Designing a minibinder for a protein tyrosine phosphatase

The target is a protein tyrosine phosphatase from Lachnospiraceae.

Target sequence: MIKILFVCHGSICRSPMAKYVLQDMVEKRGLAHRYRIDCAAMTYEEIGNPVYPPVRQVLNQHGISCDGYAARHVREEDYTDFDYIIGMDAENMRDLARAFGNDPAGKCCRLLDFTDDPRDIADPWYTRRFNYCYEDVKRGCEELLRKTEGEN

Starting binder sequence: MKLSRSEVKRLARRIHSKAYMFLYDEGVAMELYAKDPEEAFNQLKEFIKKKGFSEEFRERLREKLIDYVEEYIPKDYEAALKMVEELL

Computed backbone of the complex, before any changes:
Amino acid sequence: MIKILFVCHGSICRSPMAKYVLQDMVEKRGLAHRYRIDCAAMTYEEIGNPVYPPVRQVLNQHGISCDGYAARHVREEDYTDFDYIIGMDAENMRDLARAFGNDPAGKCCRLLDFTDDPRDIADPWYTRRFNYCYEDVKRGCEELLRKTEGEN
Amino acid sequence: MKLSRSEVKRLARRIHSKAYMFLYDEGVAMELYAKDPEEAFNQLKEFIKKKGFSEEFRERLREKLIDYVEEYIPKDYEAALKMVEELL
Repeated sequence: MIKILFVCHGSICRSPMAKYVLQDMVEKRGLAHRYRIDCAAMTYEEIGNPVYPPVRQVLNQHGISCDGYAARHVREEDYTDFDYIIGMDAENMRDLARAFGNDPAGKCCRLLDFTDDPRDIADPWYTRRFNYCYEDVKRGCEELLRKTEGEN
Repeated sequence: MKLSRSEVKRLARRIHSKAYMFLYDEGVAMELYAKDPEEAFNQLKEFIKKKGFSEEFRERLREKLIDYVEEYIPKDYEAALKMVEELL
């Protein structure tokens, strides 16, 4: 069982997008039983809210449902419970370092660090570029999955 | 007590997000261009005013927002409630 936690600022845009995109990928490949995928917020700003409407629209356009989702805050036990803890940008990485004692087990990285083009995924709540965000998230999830499955 | 600018922006974002999600779930199409929490709140406020929703619809939105504030924003309940009323 590979346990993956995505985090971002509010957990209504980037991290749930990553959660549901990766979940869809593993399901389509018959790998769902090998993975536990969740997401959480580094702030309290959106707790209890579902996925942000433009993100739901992008996911729906790709046949991905996010019904029943409610944003939660990251918990202290998440560090022990997950094998990978994946942020979206430098702010998330600073928040993770603060929350988890400078990441002593080395579990934290950015989603696009798995790709040939490591960089931040900007918060689409502010950029309004939801399709760009989806493409970045999809590419990061593809490379993450290649690493966890293709390297035996 | 008076809220700081940052506290006002955080509340505006939270109320805006919940209201926007309610509208989406009700099948109401809205395109949001504002990139600042207070501007996003005001854009939604003007949209609701212009759209002319029924009293029943507005009351359902009010109830959903109040439930959200009670469950998730109890510390700033009175300020959040004022923003809910301002939105509607």

None of these binders has been made or tested, so every structure and outcome here is a computed prediction.

1. Q: What does E70K, in the binder's third helix, do? A: It is predicted to stabilize the complex and is carried forward. Neither the old glutamate nor the new lysine keeps a lasting contact with the target, so the contacts do not explain why reversing this charge helps.

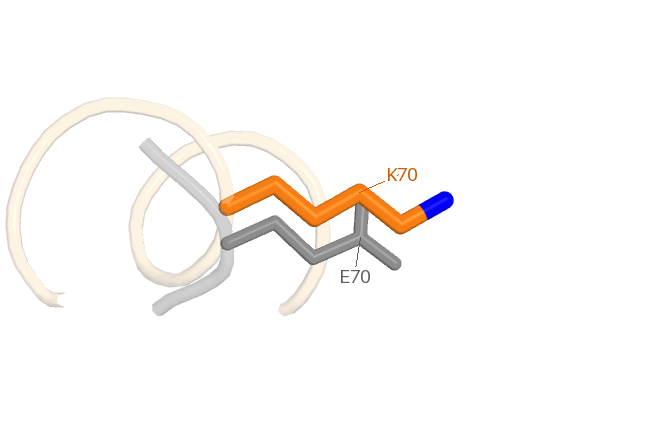
E70K is shown with the old side chain in gray and the new one in orange; target residues, blue in these close-ups, are too distant to appear here. Here and below, any dashes link polar atoms that lie close in one sampled model; a bond that most other predictions lack is treated as absent in the text.

2. Q: What happens with Y20F and M21F in the first helix, plus L32V in the loop after it? A: The prediction is a less stable complex, so the E70K design remains the best so far. There, binder Tyr20 rests against target Tyr52, Pro53 and Pro54, while binder Met21 fits among target Ile12, Asn49, Pro50, Tyr52 and Pro53. The new design cannot be placed reliably on the target. A rigid ring may fit that cluster less well than flexible methionine, but this design isolates none of its mutations.

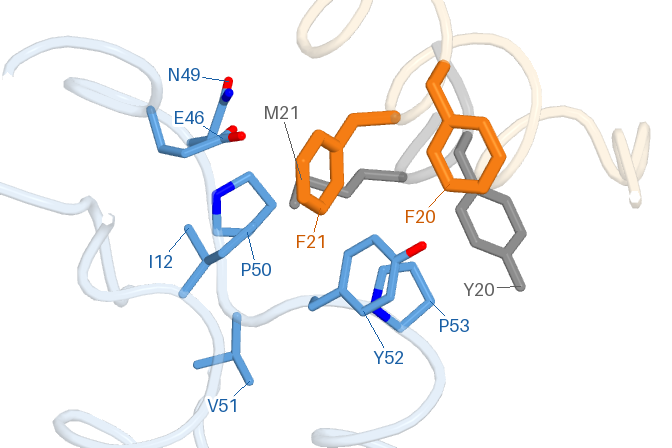
M21F and Y20F are shown with target residues including Ile12, Asn49, Tyr52 and Pro53.

3. Q: How do Y20F, M21F and Y24W, all in the first helix, fare together? A: They are predicted to destabilize the complex and are not kept. Besides changing binder Tyr20 and Met21, this design enlarges binder Tyr24, which lies against target Pro53 and Arg56. No clear binding arrangement emerges, so the cost could come from any of the new rings or from their combination.

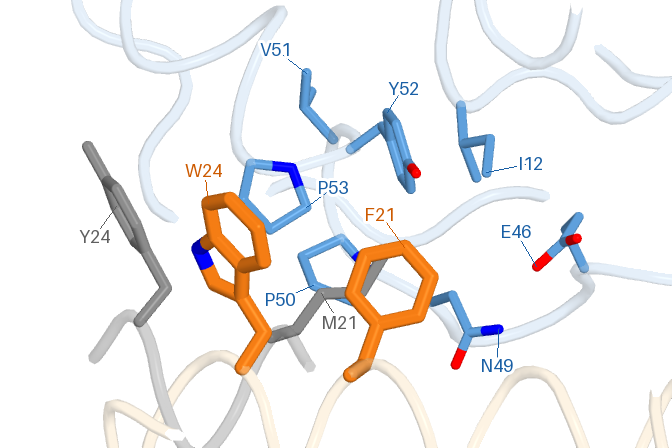
M21F and Y24W appear beside target Ile12, Glu46 and the stretch from Asn49 to Pro53.

4. Q: What comes of P37L in the second helix with Y68Q in the third? A: The pair is predicted to stabilize the complex, and both join E70K in the best design so far. Binder Leu37 leans on target Trp125, as the proline did. Binder Tyr68 had hydrogen bonds to target Asn49 and the backbone of Ile47, whereas glutamine only grazes Asn49. Elsewhere, binder Arg13 gains a salt bridge to target Asp123 and contact with Glu45, but loses its hydrogen bond to Tyr126. Binder Arg14 now bonds to the target's Ile47 backbone, while binder Tyr20 and Met21 lose some packing. The gain may reflect this resettling of the first helix, though neither mutation can take the credit alone.

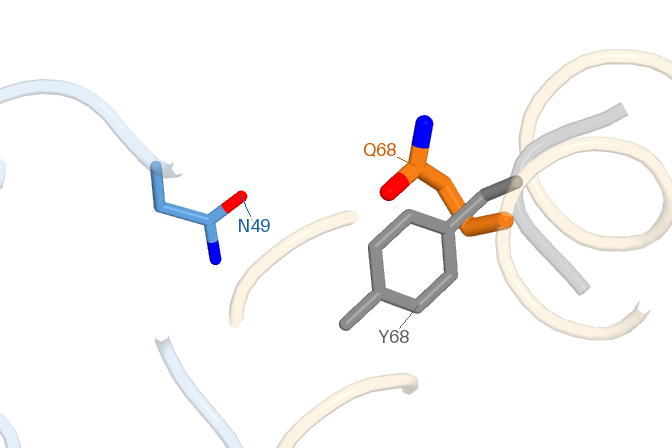
Y68Q is shown near target Asn49, with the old binder overlaid on the new pose.

5. Q: What about R13P and Y20F in the first helix, with D36A in the loop? A: A large destabilization is predicted, and the design is dropped. Binder Arg13 had salt bridges to target Glu46 and Asp123 and lay against His9, Glu45 and Trp125, while binder Asp36 only brushed target Tyr126. The variant has no dependable position on the target. Proline removes the positive charge and tends to disrupt helices, making it a plausible but unproven cause.

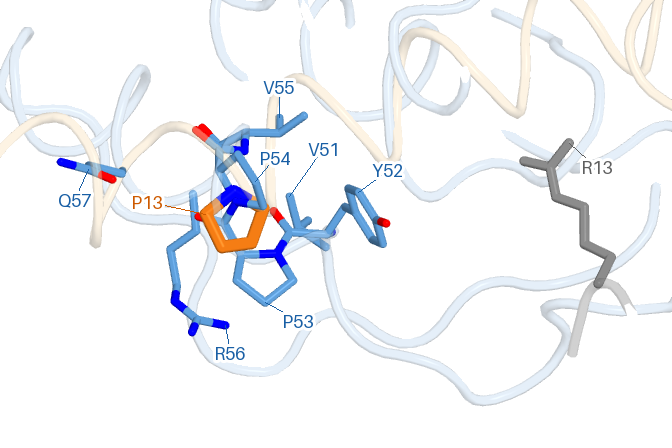
R13P is overlaid on the earlier design's pose, with target residues Val51 through Gln57.

6. Q: What does M21F do on its own? A: It is predicted to destabilize the complex strongly, so methionine stays. The phenylalanine keeps methionine's contacts with target Asn49, Pro50, Tyr52 and Pro53, and adds Ile12 and Val51. However, binder Asp25 loses its salt bridge to target Arg56, and binder Tyr24 and Tyr72 part from target Pro54 and Glu45, respectively. The bulky ring probably shifts the binder, so that touching more residues locally comes at the expense of the wider fit.

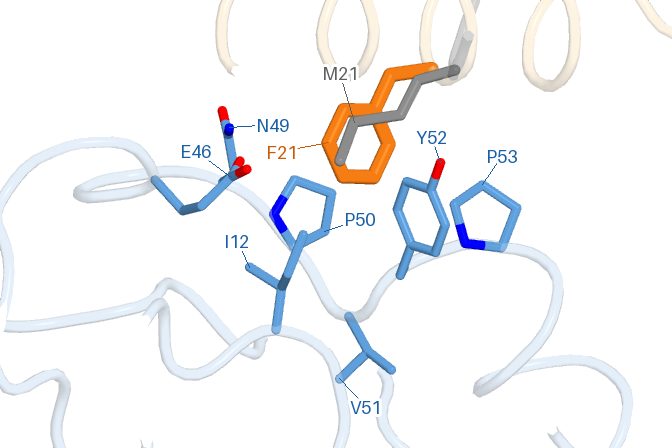
M21F is shown among target Ile12, Glu46 and Asn49 through Pro53.

7. Q: How does the complex respond to R13L in the first helix and Y33L in the loop? A: It is predicted to be much less stable, and neither mutation is kept. Leucine cannot reproduce binder Arg13's salt bridges to target Glu46 and Asp123, and the second mutation removes the ring that lay against target Thr127. The new contacts are uncertain, but leaving two acidic groups without their positive partner is a likely contributor.

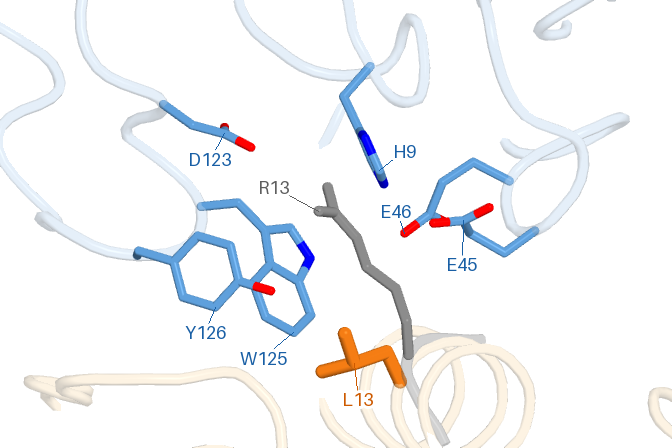
R13L is laid onto the earlier pose beside target His9, Glu45, Glu46, Asp123 and Trp125.

8. Q: What follows from Y20A in the first helix, Y33F in the loop and Y72E in the third helix? A: Together they are predicted to destabilize the complex severely, leaving the best design so far unchanged. Alanine lacks the ring that covered target Tyr52 and Pro54. Glutamate puts a negative charge where binder Tyr72 met target Tyr44 and Glu45, which could cause repulsion. Y33F, near target Thr127, removes only a hydroxyl. With no trustworthy model of the bound variant, these effects cannot be separated.

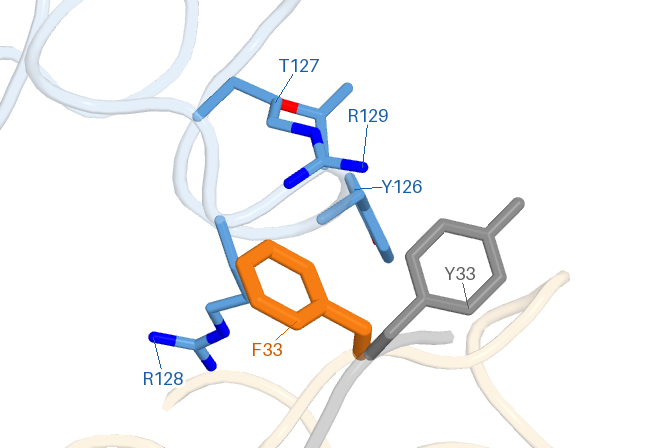
Y33F is superimposed on the earlier pose, next to target Tyr126, Thr127, Arg128 and Arg129.

9. Q: What if two of those tyrosines become neutral amides, through Y20Q and Y72N? A: Predicted stability falls sharply, and both tyrosines stay. Their rings offered broad surfaces to the target, one to Tyr52 and Pro54 and the other to Tyr44 and Glu45. The variant finds no well-defined placement. Since no charge is added, lost aromatic packing at one or both sites is a reasonable explanation.

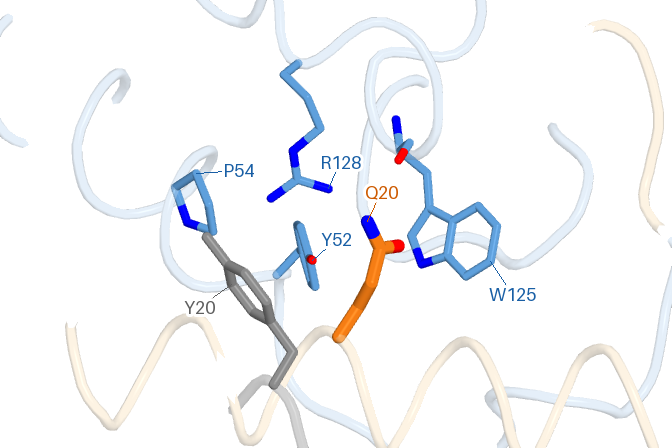
Y20Q appears with target Tyr52, Pro54, Trp125 and Arg128.

10. Q: What is the effect of Y20F and M21D, with K35E in the loop? A: The set is predicted to destabilize the complex greatly and is discarded. Binder Met21 sat against target Asn49, Pro50, Tyr52 and Pro53, whereas binder Lys35 hardly reached target Tyr126. Burying a short, charged aspartate on methionine's largely nonpolar patch would probably be costly, although the variant's contacts are unresolved and the other mutations may contribute.

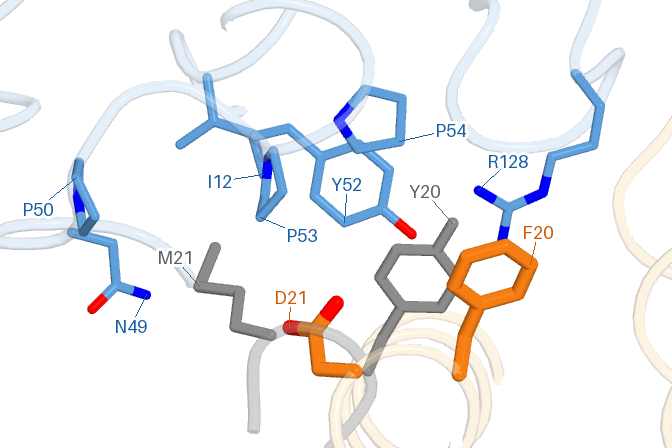
M21D and Y20F are shown with target residues including Pro50, Tyr52, Pro53 and Pro54.

11. Q: How does the single first-helix mutation Y24L fare? A: It is predicted to destabilize the complex by a wide margin and is not adopted. In the best design so far, binder Tyr24 lies over target Pro53 and Pro54 and hydrogen-bonds to Gln57. With leucine, no convincing bound arrangement appears. Flat aromatic rings pack well against prolines, which suggests that this site needs more than a hydrophobic side chain.

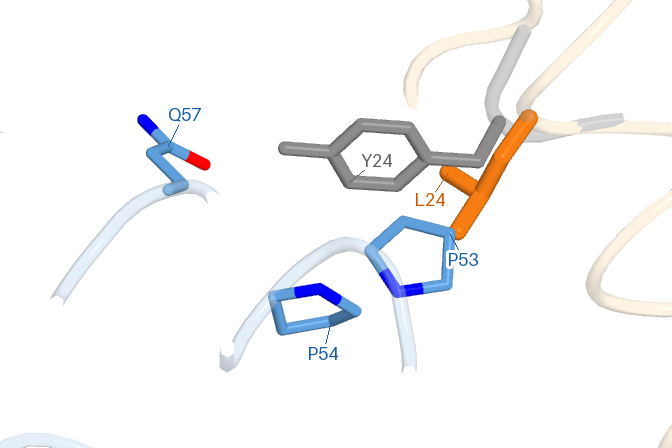
Y24L is shown beside target Pro53, Pro54 and Gln57.

12. Q: What do R13Y and Y24R in the first helix do alongside D36W in the loop? A: The predicted complex is far less stable, so none is carried forward. The design removes both the arginine that paired with target Glu46 and Asp123 and the ring over target Pro53 and Pro54, while adding bulk near target Tyr126. Its placement is uncertain, and either loss could account for the result.

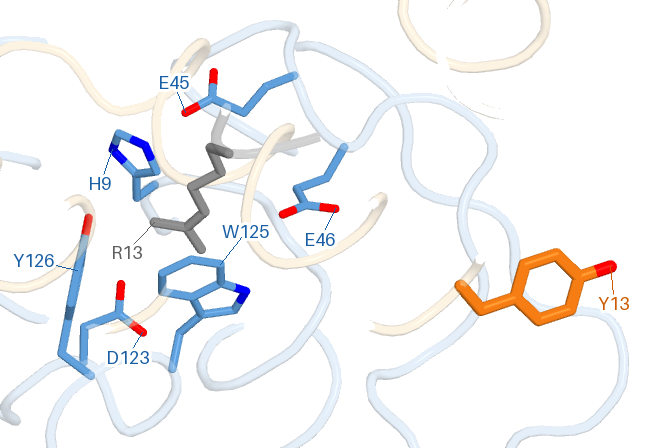
R13Y is overlaid on the earlier pose among target His9, Glu45, Glu46, Asp123 and Trp125.

13. Q: What does the loop mutation L32V do by itself? A: It is predicted to stabilize the complex and becomes part of the best design so far. Leucine only skimmed target Arg128, and valine makes similarly faint contact with Arg128 and Tyr126. Neighboring binder Glu31 gains a salt bridge to target Arg128, while binder Asp25 loses its bridge to target Arg56 and binder Lys18 its packing against target Asn49. The smaller side chain may help indirectly by letting the loop settle differently. It was therefore probably not the problem in design 2.

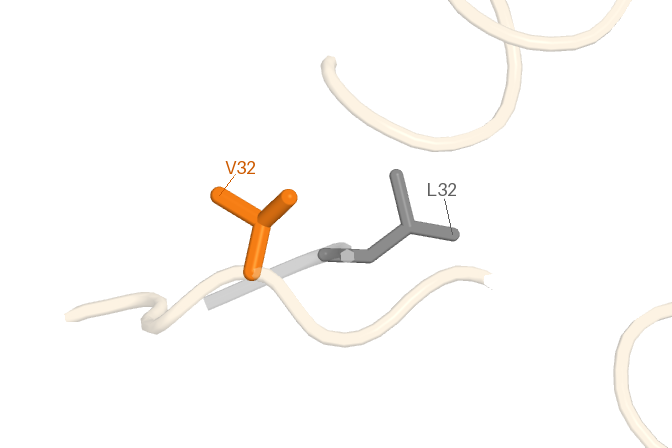
L32V is shown with no target residue near enough to be drawn.

14. Q: What happens when Y20F and Y24W are combined with E31N in the loop? A: Stabilization of the complex is predicted, and all three are carried forward. Binder Phe20 keeps tyrosine's contacts with target Tyr52 and Pro54 and adds Pro53. Binder Trp24 trades a hydrogen bond to target Gln57 for packing across Pro53, Pro54 and Gln57. Binder Asn31 touches target Arg128 without the salt bridge, and binder Met21 loses contact with target Tyr52. Fuller aromatic coverage of the prolines may outweigh these losses, though no mutation is isolated. The result also points to M21F as the likely liability in design 3.

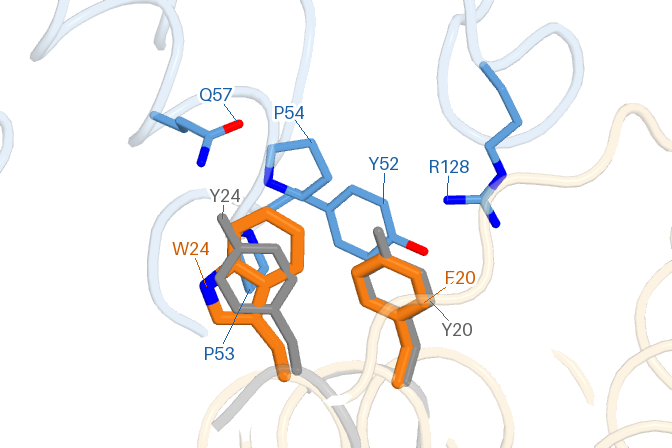
Y20F and Y24W appear with target Tyr52, Pro53, Pro54, Gln57 and Arg128.

15. Q: What does K18S in the first helix change? A: Predicted stability stays about the same, and lysine is retained. Binder Lys18 lies against target Asn49 and hydrogen-bonds to it, while serine has no persistent partner on the target. Meanwhile, binder Met21 regains target Tyr52, and binder Asn31 forms a hydrogen bond to target Arg128. These gains may compensate, or the lysine contact may simply be worth little.

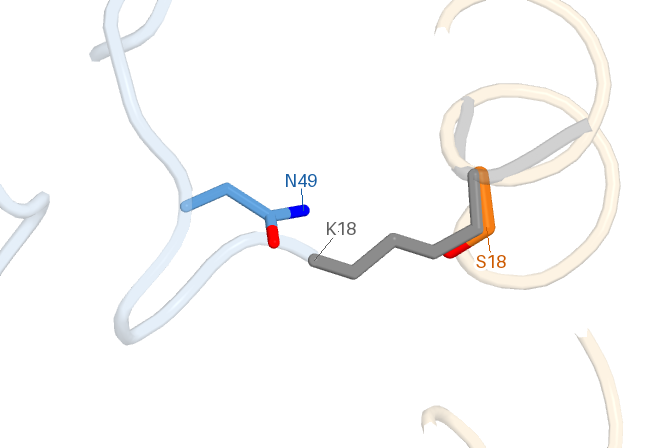
K18S is shown next to target Asn49.

16. Q: How does S17M in the first helix fare with Y33N and A34W in the loop? A: This design is predicted to destabilize the complex heavily and is set aside. Binder Ser17 had hydrogen bonds to target Glu46 and Trp125, binder Tyr33 rested on target Thr127, and binder Ala34 shared a backbone hydrogen bond with target Tyr126. The variant cannot be positioned with confidence. Methionine lacks serine's hydroxyl and may crowd its site, while the other mutations could disturb the loop.

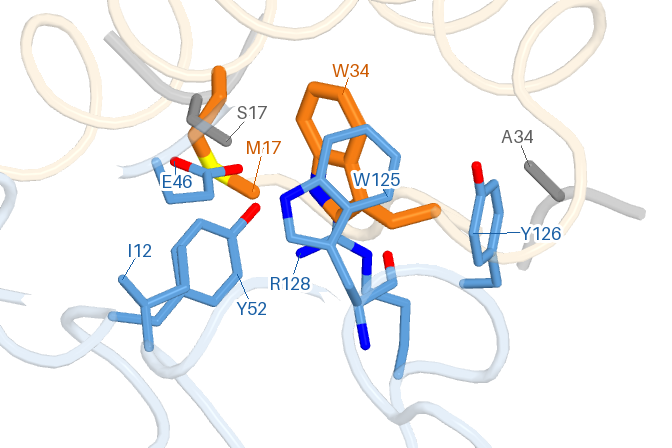
S17M and A34W are laid onto the earlier pose with target residues including Glu46, Trp125 and Tyr126.

17. Q: And S17M with the loop mutations N31E and A34I? A: A much less stable complex is predicted, and the best design so far stands. Restoring glutamate at binder position 31 could renew the salt bridge to target Arg128, but no reliable binding arrangement is found. This design and the previous one both enlarge binder Ser17 and Ala34, suggesting that at least one needs to stay small near target Trp125 and Tyr126.

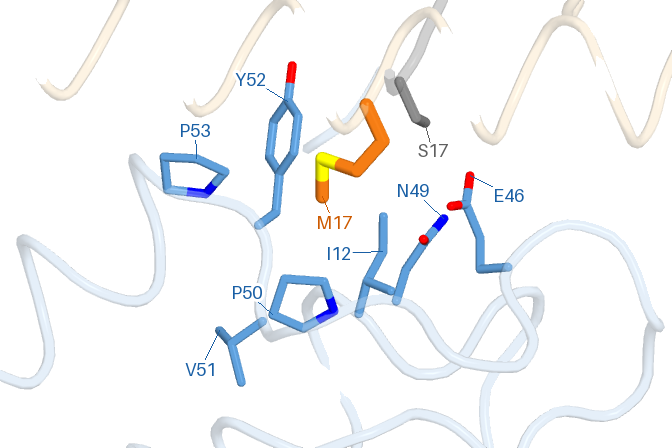
S17M is shown with target Ile12, Glu46 and Asn49 through Pro53.

18. Q: What is the effect of R10Q in the first helix? A: It is predicted to leave stability essentially unchanged, so arginine stays. Both side chains rest against target Glu45, and neither forms a salt bridge with it. Positive charge thus seems dispensable at this position, despite the acidic neighbor.

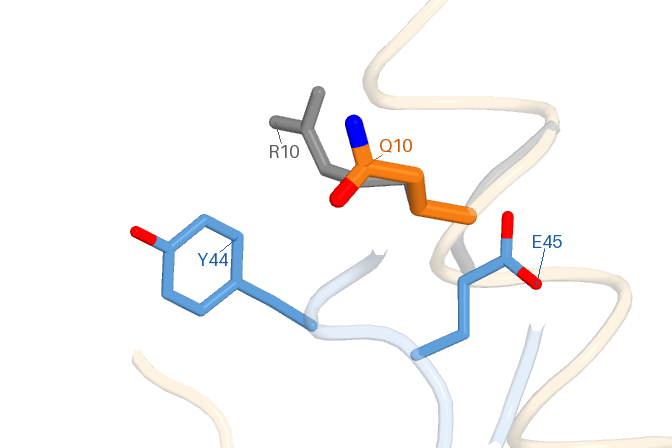
R10Q appears beside target Tyr44 and Glu45.

The best design overall is design 14, which carries Y20F, Y24W, E31N, L32V, P37L, Y68Q and E70K. It is predicted to form a far more stable complex than the starting binder, and its interface is modelled with confidence.

Final binder sequence: MKLSRSEVKRLARRIHSKAFMFLWDEGVAMNVYAKDLEEAFNQLKEFIKKKGFSEEFRERLREKLIDQVKEYIPKDYEAALKMVEELL

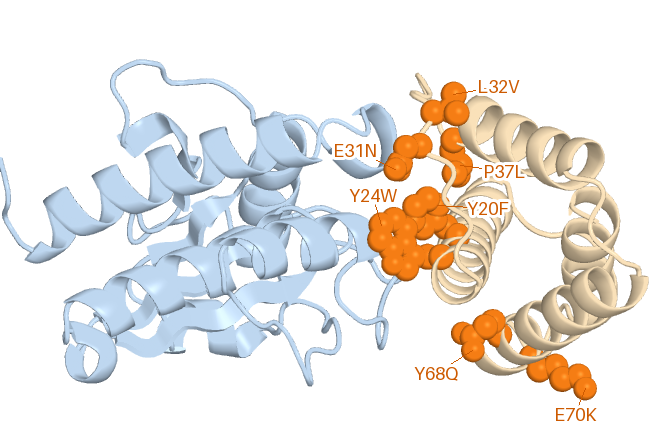
The whole final complex is shown with the target in pale blue, the binder in pale orange and the side chains that differ from the start as orange spheres.

Against this target, the predictions favor a first helix with a polar section followed by a nonpolar one. In the polar section, binder Arg13 pairs with target Glu46 and Asp123, binder Arg14 bonds to the backbone of target Glu45 and Ile47, and the small binder Ser17 bonds to target Glu46 and Trp125. In the nonpolar section, aromatic rings at binder positions 20 and 24 cover target Pro53 and Pro54, with phenylalanine and tryptophan in the best combination. Between them, flexible binder Met21 fits against target Asn49, Pro50 and Pro53.

Around that helix, the favored design has valine at binder position 32, a loop whose Asn31, Tyr33 and Ala34 follow target Tyr126 through Arg128, and binder Leu37 and Ala40 against target Trp125. Binder Tyr72 adds contact with target Glu45. Binder positions 10 and 18 tolerate glutamine and serine, respectively.

The clearest things to avoid are phenylalanine at binder position 21 and leucine at 24, each predicted to be very costly alone. Replacing binder Arg13 or Tyr72, removing the ring at 20, putting aspartate at 21 and enlarging 17 and 34 also look unfavorable, although that evidence comes only from designs with several mutations.